# An antibody Fv against a Brachyspira putative phage-associated protein

The target, a putative phage-associated protein from Brachyspira, or possibly one domain of it: MKYIAKEKTKRQKMLAKIHIGKKYLGLNEYDYRIFLKAATGKESTKYMSIDELKEVLNSMNSAGFNTSVHTHKSKYFYVSAYDTRYLSEKQVKYIKGLWWQNAKNPNEETLRAFIKRITAKNSLSECGQKEANILITALQEIKK

The starting binder, an antibody Fv: VH: EVQLQQSGAELVRPGALVKLSCKASGFSVTDGEIHWVKQRPEQGLELIGWIAVFDDVTIYDPKFQDKASITADTSSNTAYLQLSSLTSEDTAVYYCARIYGAYFDYWGQGTTLTVSS VL: DIKMTQSPSSMSASLGESVTITCKASRDIGNLLSWYQQKPWKSPKTLIYYANRLADGVPSRFSGSGSGQDYSLTISSLESDDTATYYCLQLGDSISTFGSGTKLELK

The two are predicted to dock like this:
């Protein structure tokens, strides 16, 4: 009973984190199910093991869901729904791709800091075509 | 048309138990998250907890963990909030609200609960 | 545990003016910040989500900005219908936290 209750608490915490990631990545219900299936082969977390839930969280982290504040280098990026308010998915992928390629410590927080420094905008979601051109130029010059 | 229709006002005695309902129309209660929000008279909004039926997860704010029980019945497409050991501090309007994506896109009309001796 | 510090708690302004309400989160919430309007005896209504996205049917005189920990709601060209209490909400934690609210009254 105590052992089962502890595992349920750990599972509940992981599921809560997955739902934060779902919101952060902007996954509607359909895209969420596709994301889960791509990560684990299952369309719902209901029947996932702890290890499968870890795979979902790792996939979300690789997609750019990282709320920790530190100089951590994130290996992968993903285009979230809120990134594409004014810019196309291709433009966002290109800009983020350059950041992940050229920055010392690529992650979403360091990207937002760079965007603010270069464009005075707070995130990609506030950037239009003019800001995108400025960012691309600056990003290409980081590692000449 | 998407709606969340809540049960009617309740007047109950201290120590009692009450079960409030939130019926979904135009979408399945298995879609997204159903949150329960408390608002005492002349006070702000505070989250009690939420349920994501599709993933079989229920999360509570720690201060409501021993007060509240959140459930759903997919056959009636209805979410429920059960409040136990009622006191005058439980006198409030209780809202249910859906998160679909990243914000509350639909709110119920609220249920007024009055706990009076 | 994410704390939301909303300011001011109340304000008065004239028709046609612009006002700004702020919310500060105790840690980075990744732009998972929304703004709500609540009139007396009514359910809250969503104005802004993802920090700066306008919800359907909301007038463009409402705008949101911010990132990380610092967010703001700006209402330009105030109208009498804007008399309400405004709340921010963070969704960056397992339990969402509302700001304490800002009561806006027109002079």

The site combines helices and loops. The target's helices present Gln12, Leu15, Ala16, His19, Lys23 and Tyr24, followed by Glu29, Tyr32 and Arg33, while a loop supplies Glu43 through Lys46. Residues are numbered sequentially along each chain, without an antibody numbering scheme.

All structures and changes in binding here come from computation, not measurement. Each round mutates the parent sequence, meaning the best design so far, and is compared with it. The mutations come in pairs, so explanations that single one out are inferences.

## CDR-H3 and target Lys23

Round 1 changes heavy-chain Ile99 to Gly and heavy-chain Ala102 to Gly. According to the prediction, this makes the binder worse at holding the target. Ile99 rests against target Lys23 and Ala102 grazes it, but neither glycine keeps a steady contact. Light-chain Tyr50 also loses its hydrogen bond to that lysine's backbone. Lysine has a long hydrocarbon stem, and removing its nonpolar cover probably costs binding. The parent sequence stays.

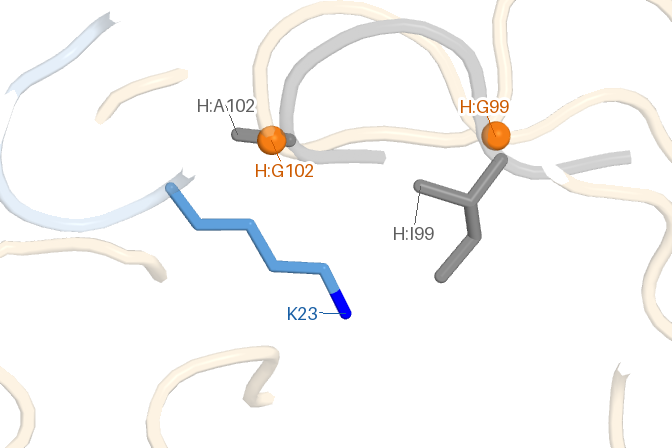
Heavy-chain Ile99 to Gly and Ala102 to Gly beside target Lys23, with old side chains in gray, new ones in orange and target residues in blue. Only one of the repeated predictions is pictured each time, with dashes for its possible hydrogen bonds; some don't hold up in repeat predictions, and the text doesn't count them.

## CDR-H2 and the surrounding loops

In round 2, heavy-chain Phe54 to His with light-chain Gly30 to Ile is predicted to favor binding. His54 gives up the phenylalanine's packing against target Tyr32, but stays against target Arg33 and Ser44 and adds hydrogen bonds to Arg33 and the Glu43 backbone. Light-chain Gly30 only brushes target Tyr24, whereas isoleucine lies against both Tyr24 and Phe65. A polar ring in polar surroundings and a hydrophobic group on an aromatic patch could each help. Both mutations enter the parent sequence.

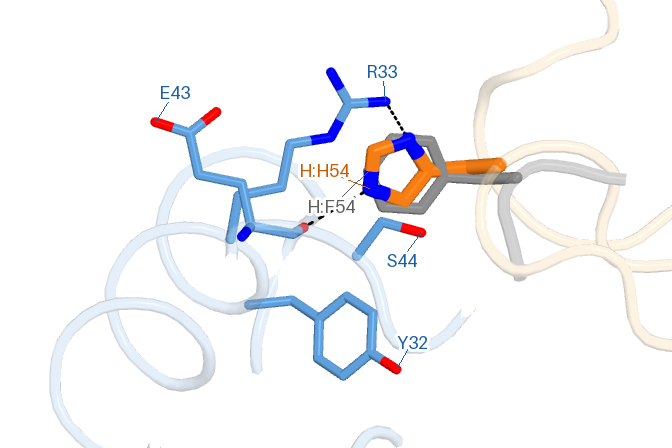
Heavy-chain Phe54 to His among target Tyr32, Arg33, Glu43 and Ser44.

Under round 3's mutations, heavy-chain Asp55 to Thr and heavy-chain Ile59 to Met, predicted affinity goes down sharply. In the parent sequence, Asp55 hydrogen-bonds to target His19, Tyr32, Ser44 and Thr45, while Ile59 touches target Gln12 and Ala16. The variant cannot be placed reliably on the target, so its contacts are unknown. A neutral threonine may be a poor substitute for a carboxylate surrounded by hydrogen-bond donors. Neither mutation is kept.

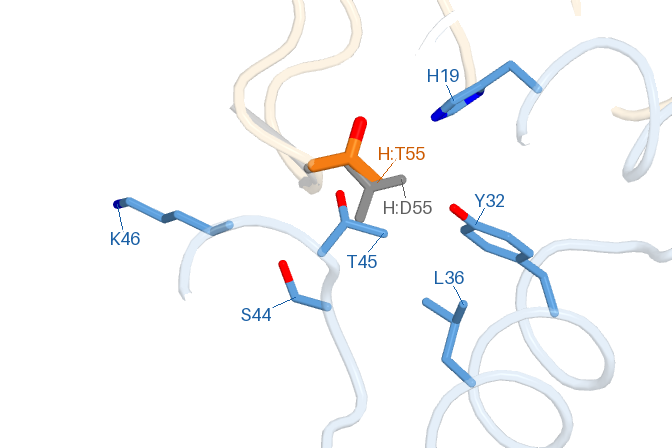
Heavy-chain Asp55 to Thr, laid onto the earlier design's pose, near target His19, Tyr32, Ser44 and Thr45.

The round 4 variant, with heavy-chain Ile59 to Phe and light-chain Tyr50 to Leu, is modelled as engaging the target more strongly than the parent sequence does. Phe59 retains the contacts with target Gln12 and Ala16 and also reaches Lys8 and Leu15. Light-chain Leu50 exchanges a hydrogen bond to the target's Lys23 backbone for packing against its Tyr82. In the framework, heavy-chain Pro62 and Lys63 now meet target Ala5 and Tyr3. This broader coverage plausibly explains the gain, and both mutations are carried forward.

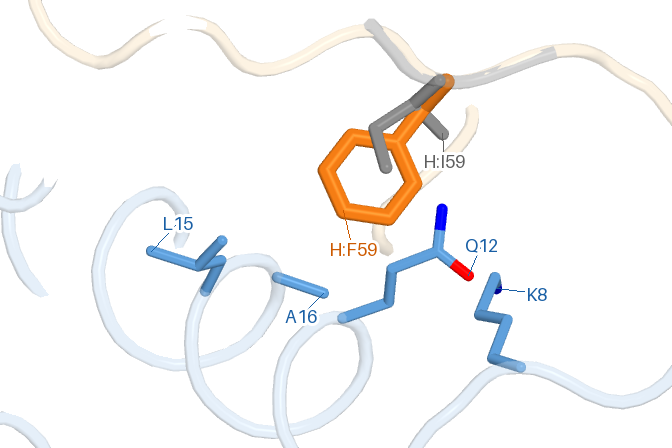
Heavy-chain Ile59 to Phe, with the old binder laid onto the new pose, beside target Lys8, Gln12, Leu15 and Ala16.

Were the binder to take on round 5's heavy-chain Thr30 to Arg and heavy-chain Asp55 to Ser, the expected result would be a large loss of binding. The backbone of Thr30 hydrogen-bonds to target Arg33, and the mutation replaces that bond with neighboring positive charges. Ser55 still bonds to target His19 and Thr45, but no longer to Tyr32 or Ser44. Repulsion and a thinner polar network probably both contribute, and the pair is dropped.

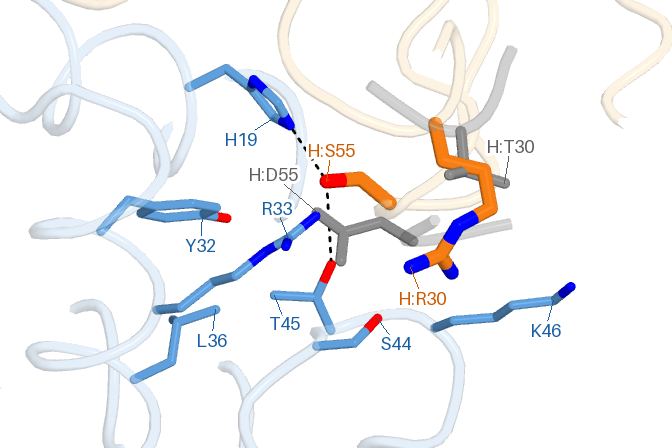
Heavy-chain Asp55 to Ser and Thr30 to Arg with target His19, Tyr32, Arg33, Ser44 and Thr45.

If the binder is given heavy-chain Phe59 to Ser and light-chain Leu50 to Pro, as in round 6, it is expected to bind the target worse. Serine holds none of the ring's contacts from target Lys8 to Ala16, and proline lets go of target Tyr82. Heavy-chain Ala102 settles against target Lys23, but apparently this cannot repay the lost packing. The parent sequence is unchanged.

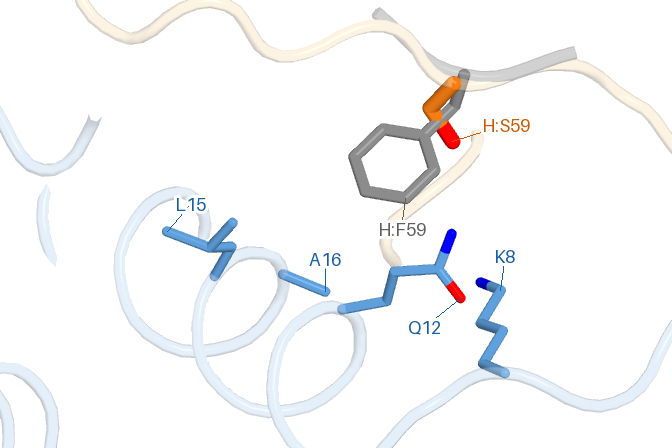
Heavy-chain Phe59 to Ser opposite target Lys8, Gln12, Leu15 and Ala16.

Round 7 pairs heavy-chain Gly32 to Asp with heavy-chain Phe59 to Val, which by prediction makes the binder far worse at holding the target. The glycine backbone hydrogen-bonds to target Glu29, whereas aspartate confronts that residue with another negative charge. Valine only skims target Ala16, and framework contacts with target Tyr3, Ala5 and Lys6 disappear. The interface seems to suffer in both places, and neither mutation stays.

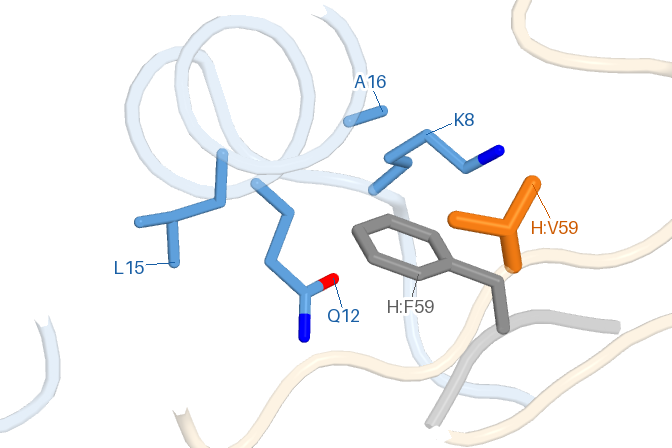
Heavy-chain Phe59 to Val beside target Lys8, Gln12, Leu15 and Ala16.

In round 8, heavy-chain Asp55 to Gly with heavy-chain Ala102 to Lys strongly disfavors binding in the prediction. Glycine has no side chain to sustain the aspartate's hydrogen bonds and makes only glancing contact with target Ser44 through Lys46. Lys102 reaches target Gly26, where alanine only brushes target Lys23, and the binder shifts on the target. Loss of a polar anchor could explain the movement, though the long lysine may contribute. Both are discarded.

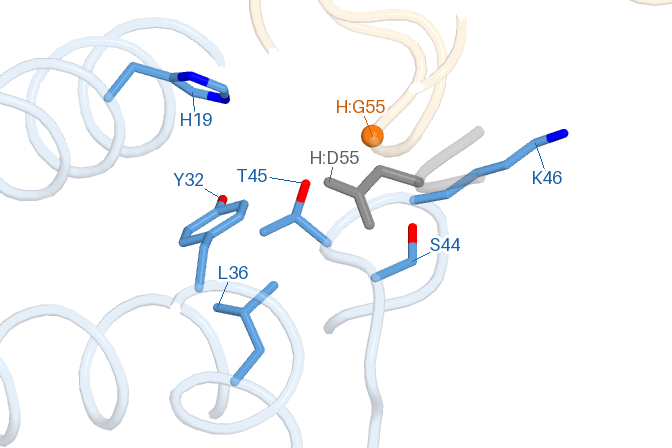
Heavy-chain Asp55 to Gly among target His19, Tyr32, Ser44, Thr45 and Lys46.

Under heavy-chain Asp55 to Asn and heavy-chain Val57 to Glu, in round 9, computed affinity falls steeply. Asparagine is nearly the shape of aspartate, yet it keeps only the hydrogen bond to target Ser44. It removes the charge and swaps an acceptor oxygen for a donor group, which suggests that shape alone is insufficient here. Glu57 also loosens the valine's hydrophobic contact with target Leu15. The parent sequence stands.

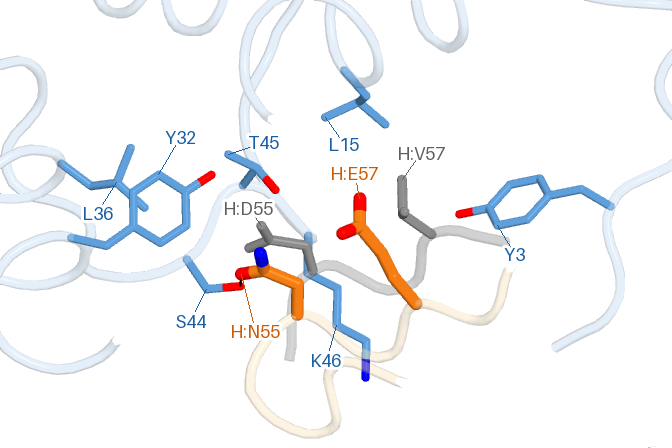
Heavy-chain Asp55 to Asn and Val57 to Glu with target Leu15, Tyr32, Ser44 and Thr45.

## CDR-L3 alongside the heavy-chain loops

The round 10 variant, heavy-chain Phe59 to Met with light-chain Gly92 to Gln, is predicted to engage the target less strongly than the parent sequence. Methionine covers target Gln12, Leu15 and Ala16 but misses Lys8, so a flexible chain may only partly replace the flat ring. Light-chain Gln92, like the glycine, hardly reaches target Ile20. The pair is set aside.

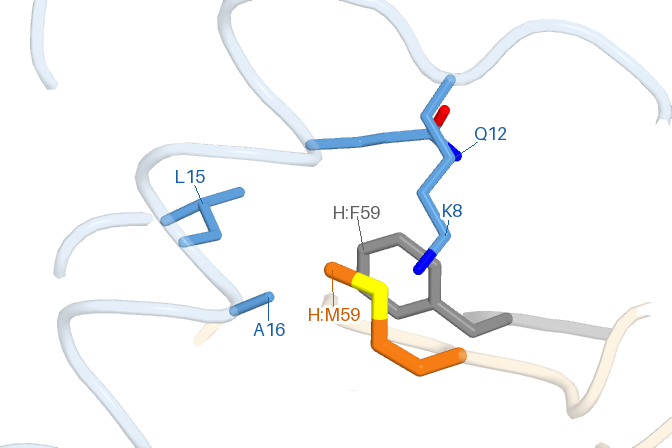
Heavy-chain Phe59 to Met near target Lys8, Gln12, Leu15 and Ala16.

Were the binder to adopt round 11's heavy-chain Asp56 to Glu and light-chain Asp93 to Gly, the predicted result would be a loss of binding. Glu56 adds a salt bridge to the existing contact with target Lys46, while light-chain position 93 stays at the fringe of target Ile20. Elsewhere, heavy-chain packing against target His19, Lys8 and Ala5 is lost. Surface salt bridges compete with water, and this one may be worth less than that packing. Neither mutation is retained.

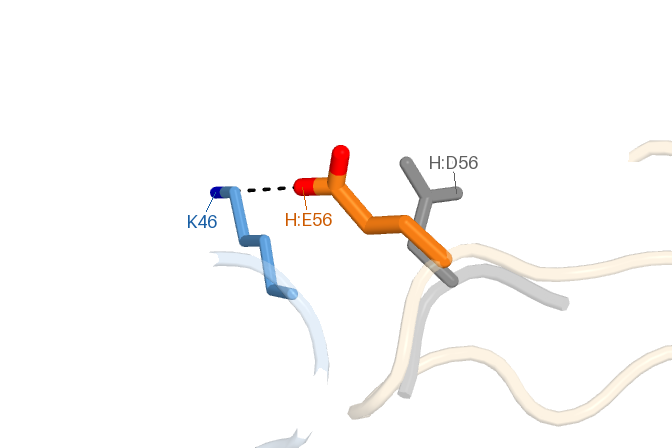
Heavy-chain Asp56 to Glu beside target Lys46.

Given heavy-chain Phe59 to Ser and light-chain Gly92 to Val in round 12, the binder is expected to bind far worse. The ring's broad footprint shrinks to a faint touch on target Lys8, and Val92 gains no more hold on target Ile20 than glycine has. The contacts do not explain why the penalty exceeds that of round 6, which shares the serine. The parent sequence stays.

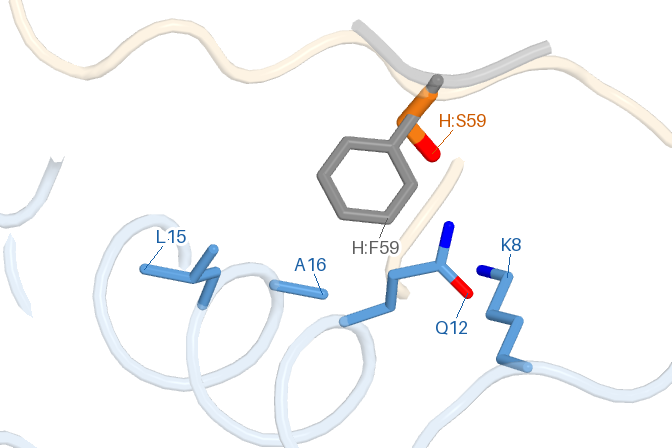
Heavy-chain Phe59 to Ser with target Lys8, Gln12, Leu15 and Ala16.

Round 13 changes light-chain Ser94 to Tyr and light-chain Ser96 to Gly. According to the prediction, the binder becomes better at holding the target. Ser94 hydrogen-bonds to target Lys8, whereas tyrosine lies against it, and aromatic rings are good partners for lysine's stem and charge. Light-chain position 96 has no stable contact before or after, although glycine could act through loop shape. Heavy-chain Ala102 also gains packing against target Lys23. Both mutations join the parent sequence.

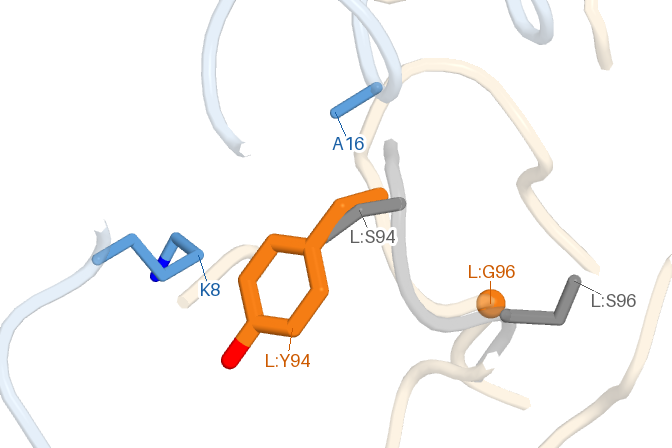
Light-chain Ser94 to Tyr and Ser96 to Gly with target Lys8 and Ala16.

In round 14, heavy-chain Gly32 to Tyr with light-chain Asp93 to Leu is computed to disfavor binding heavily. Tyrosine presses against target Glu29 in place of the glycine's backbone hydrogen bond, while leucine, like aspartate, merely grazes target Ile20. The binder moves, losing heavy-chain hydrogen bonds from Thr30 to target Arg33 and from Asp55 to target Ser44. Together with round 7, this suggests that the close approach to Glu29 tolerates neither bulk nor negative charge. The pair is rejected.

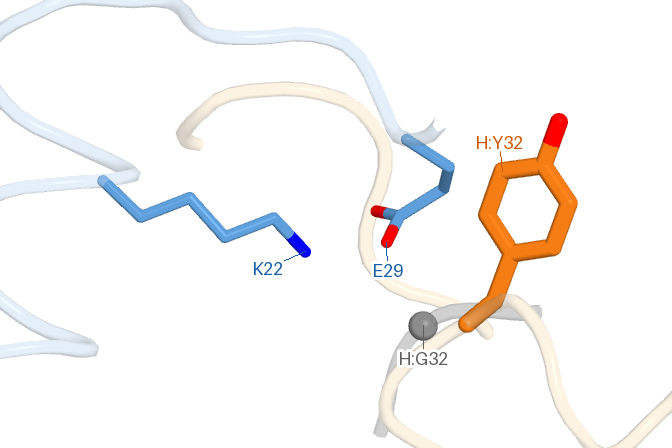
Heavy-chain Gly32 to Tyr near target Lys22 and Glu29.

## The polar pocket and the packing surfaces

Under round 15's heavy-chain Asp55 to Glu and heavy-chain Gly101 to Glu, predicted affinity holds about steady. Glu55 preserves hydrogen bonds to target His19, Tyr32 and Thr45, though not Ser44. Glu101 meets target Gly26 and Asn28, where glycine only skims Lys23 and Leu27. Unlike the neutral replacements at heavy-chain position 55, glutamate retains the carboxylate, which may be what the pocket needs. With no clear gain, the parent sequence remains.

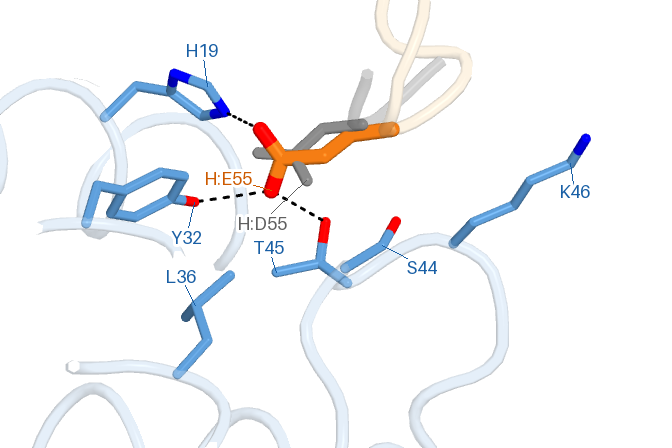
Heavy-chain Asp55 to Glu among target His19, Tyr32, Ser44 and Thr45.

The round 16 variant, heavy-chain Phe59 to Ile with light-chain Ile30 to Gly, is modelled as engaging the target far less strongly than the parent sequence. Both mutations restore starting residues. Ile59 keeps target Ala16 but loses Lys8 and Gln12, and Gly30 gives up the packing against target Tyr24 and Phe65. This fits the readings of rounds 2 and 4 without separating the two positions. Neither reversion is kept.

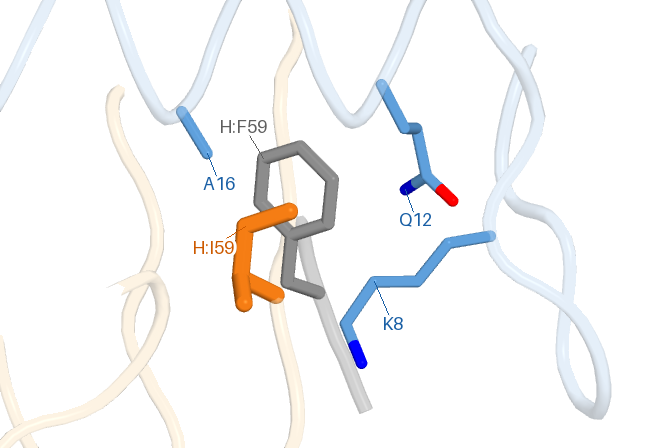
Heavy-chain Phe59 to Ile opposite target Lys8, Gln12 and Ala16.

Were the binder to take on heavy-chain Phe59 to Tyr and light-chain Ile30 to Leu, as in round 17, predicted binding would be essentially unchanged. Tyrosine stays against target Ala16 and trades packing on Lys8 and Gln12 for hydrogen bonds to the Gln12 and Ala16 backbone. Leucine holds target Tyr24 but not Phe65. These conservative swaps appear tolerable together, and the parent sequence is retained.

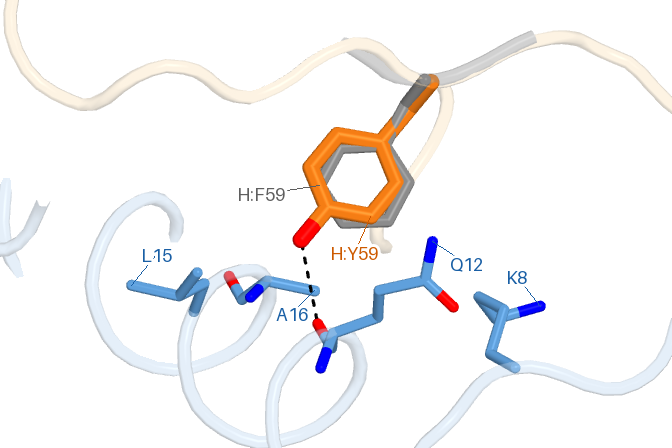
Heavy-chain Phe59 to Tyr beside target Lys8, Gln12, Leu15 and Ala16.

## The whole interface

The best design comes from round 13 and is predicted to bind far better than the start. It carries heavy-chain Phe54 to His and Ile59 to Phe, with light-chain Gly30 to Ile, Tyr50 to Leu, Ser94 to Tyr and Ser96 to Gly.

Its sequence: VH: EVQLQQSGAELVRPGALVKLSCKASGFSVTDGEIHWVKQRPEQGLELIGWIAVHDDVTFYDPKFQDKASITADTSSNTAYLQLSSLTSEDTAVYYCARIYGAYFDYWGQGTTLTVSS VL: DIKMTQSPSSMSASLGESVTITCKASRDIINLLSWYQQKPWKSPKTLIYLANRLADGVPSRFSGSGSGQDYSLTISSLESDDTATYYCLQLGDYIGTFGSGTKLELK

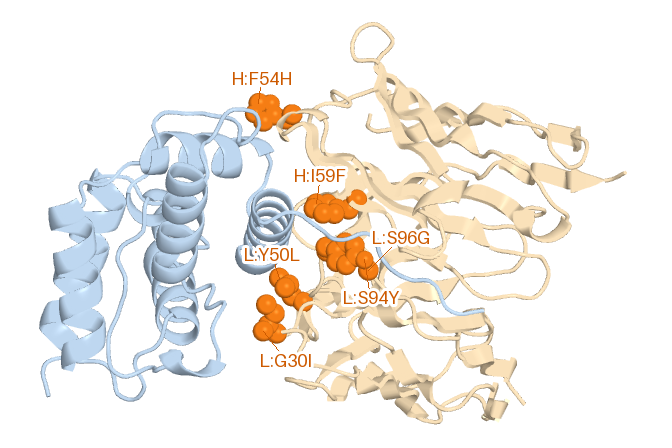
The final complex, with the target in pale blue, the binder in pale orange and side chains that differ from the start as orange spheres.

The predictions favor a carboxylate at heavy-chain position 55, facing target His19, Tyr32 and Thr45, and an aromatic ring at heavy-chain position 59, over target Gln12 and Ala16. They also favor keeping heavy-chain Gly32 beside target Glu29 and nonpolar cover, such as heavy-chain Ile99, on target Lys23. The preferred combination adds a branched hydrophobic residue at light-chain position 30 against target Tyr24, heavy-chain His54 by target Arg33 and light-chain Tyr94 on target Lys8, though none is tested alone.

They argue against neutral residues at heavy-chain position 55, small or nonaromatic ones at 59, bulk at 32, and new like charges beside target Glu29 or Arg33. An added contact, even a salt bridge, need not improve predicted binding when packing elsewhere is lost.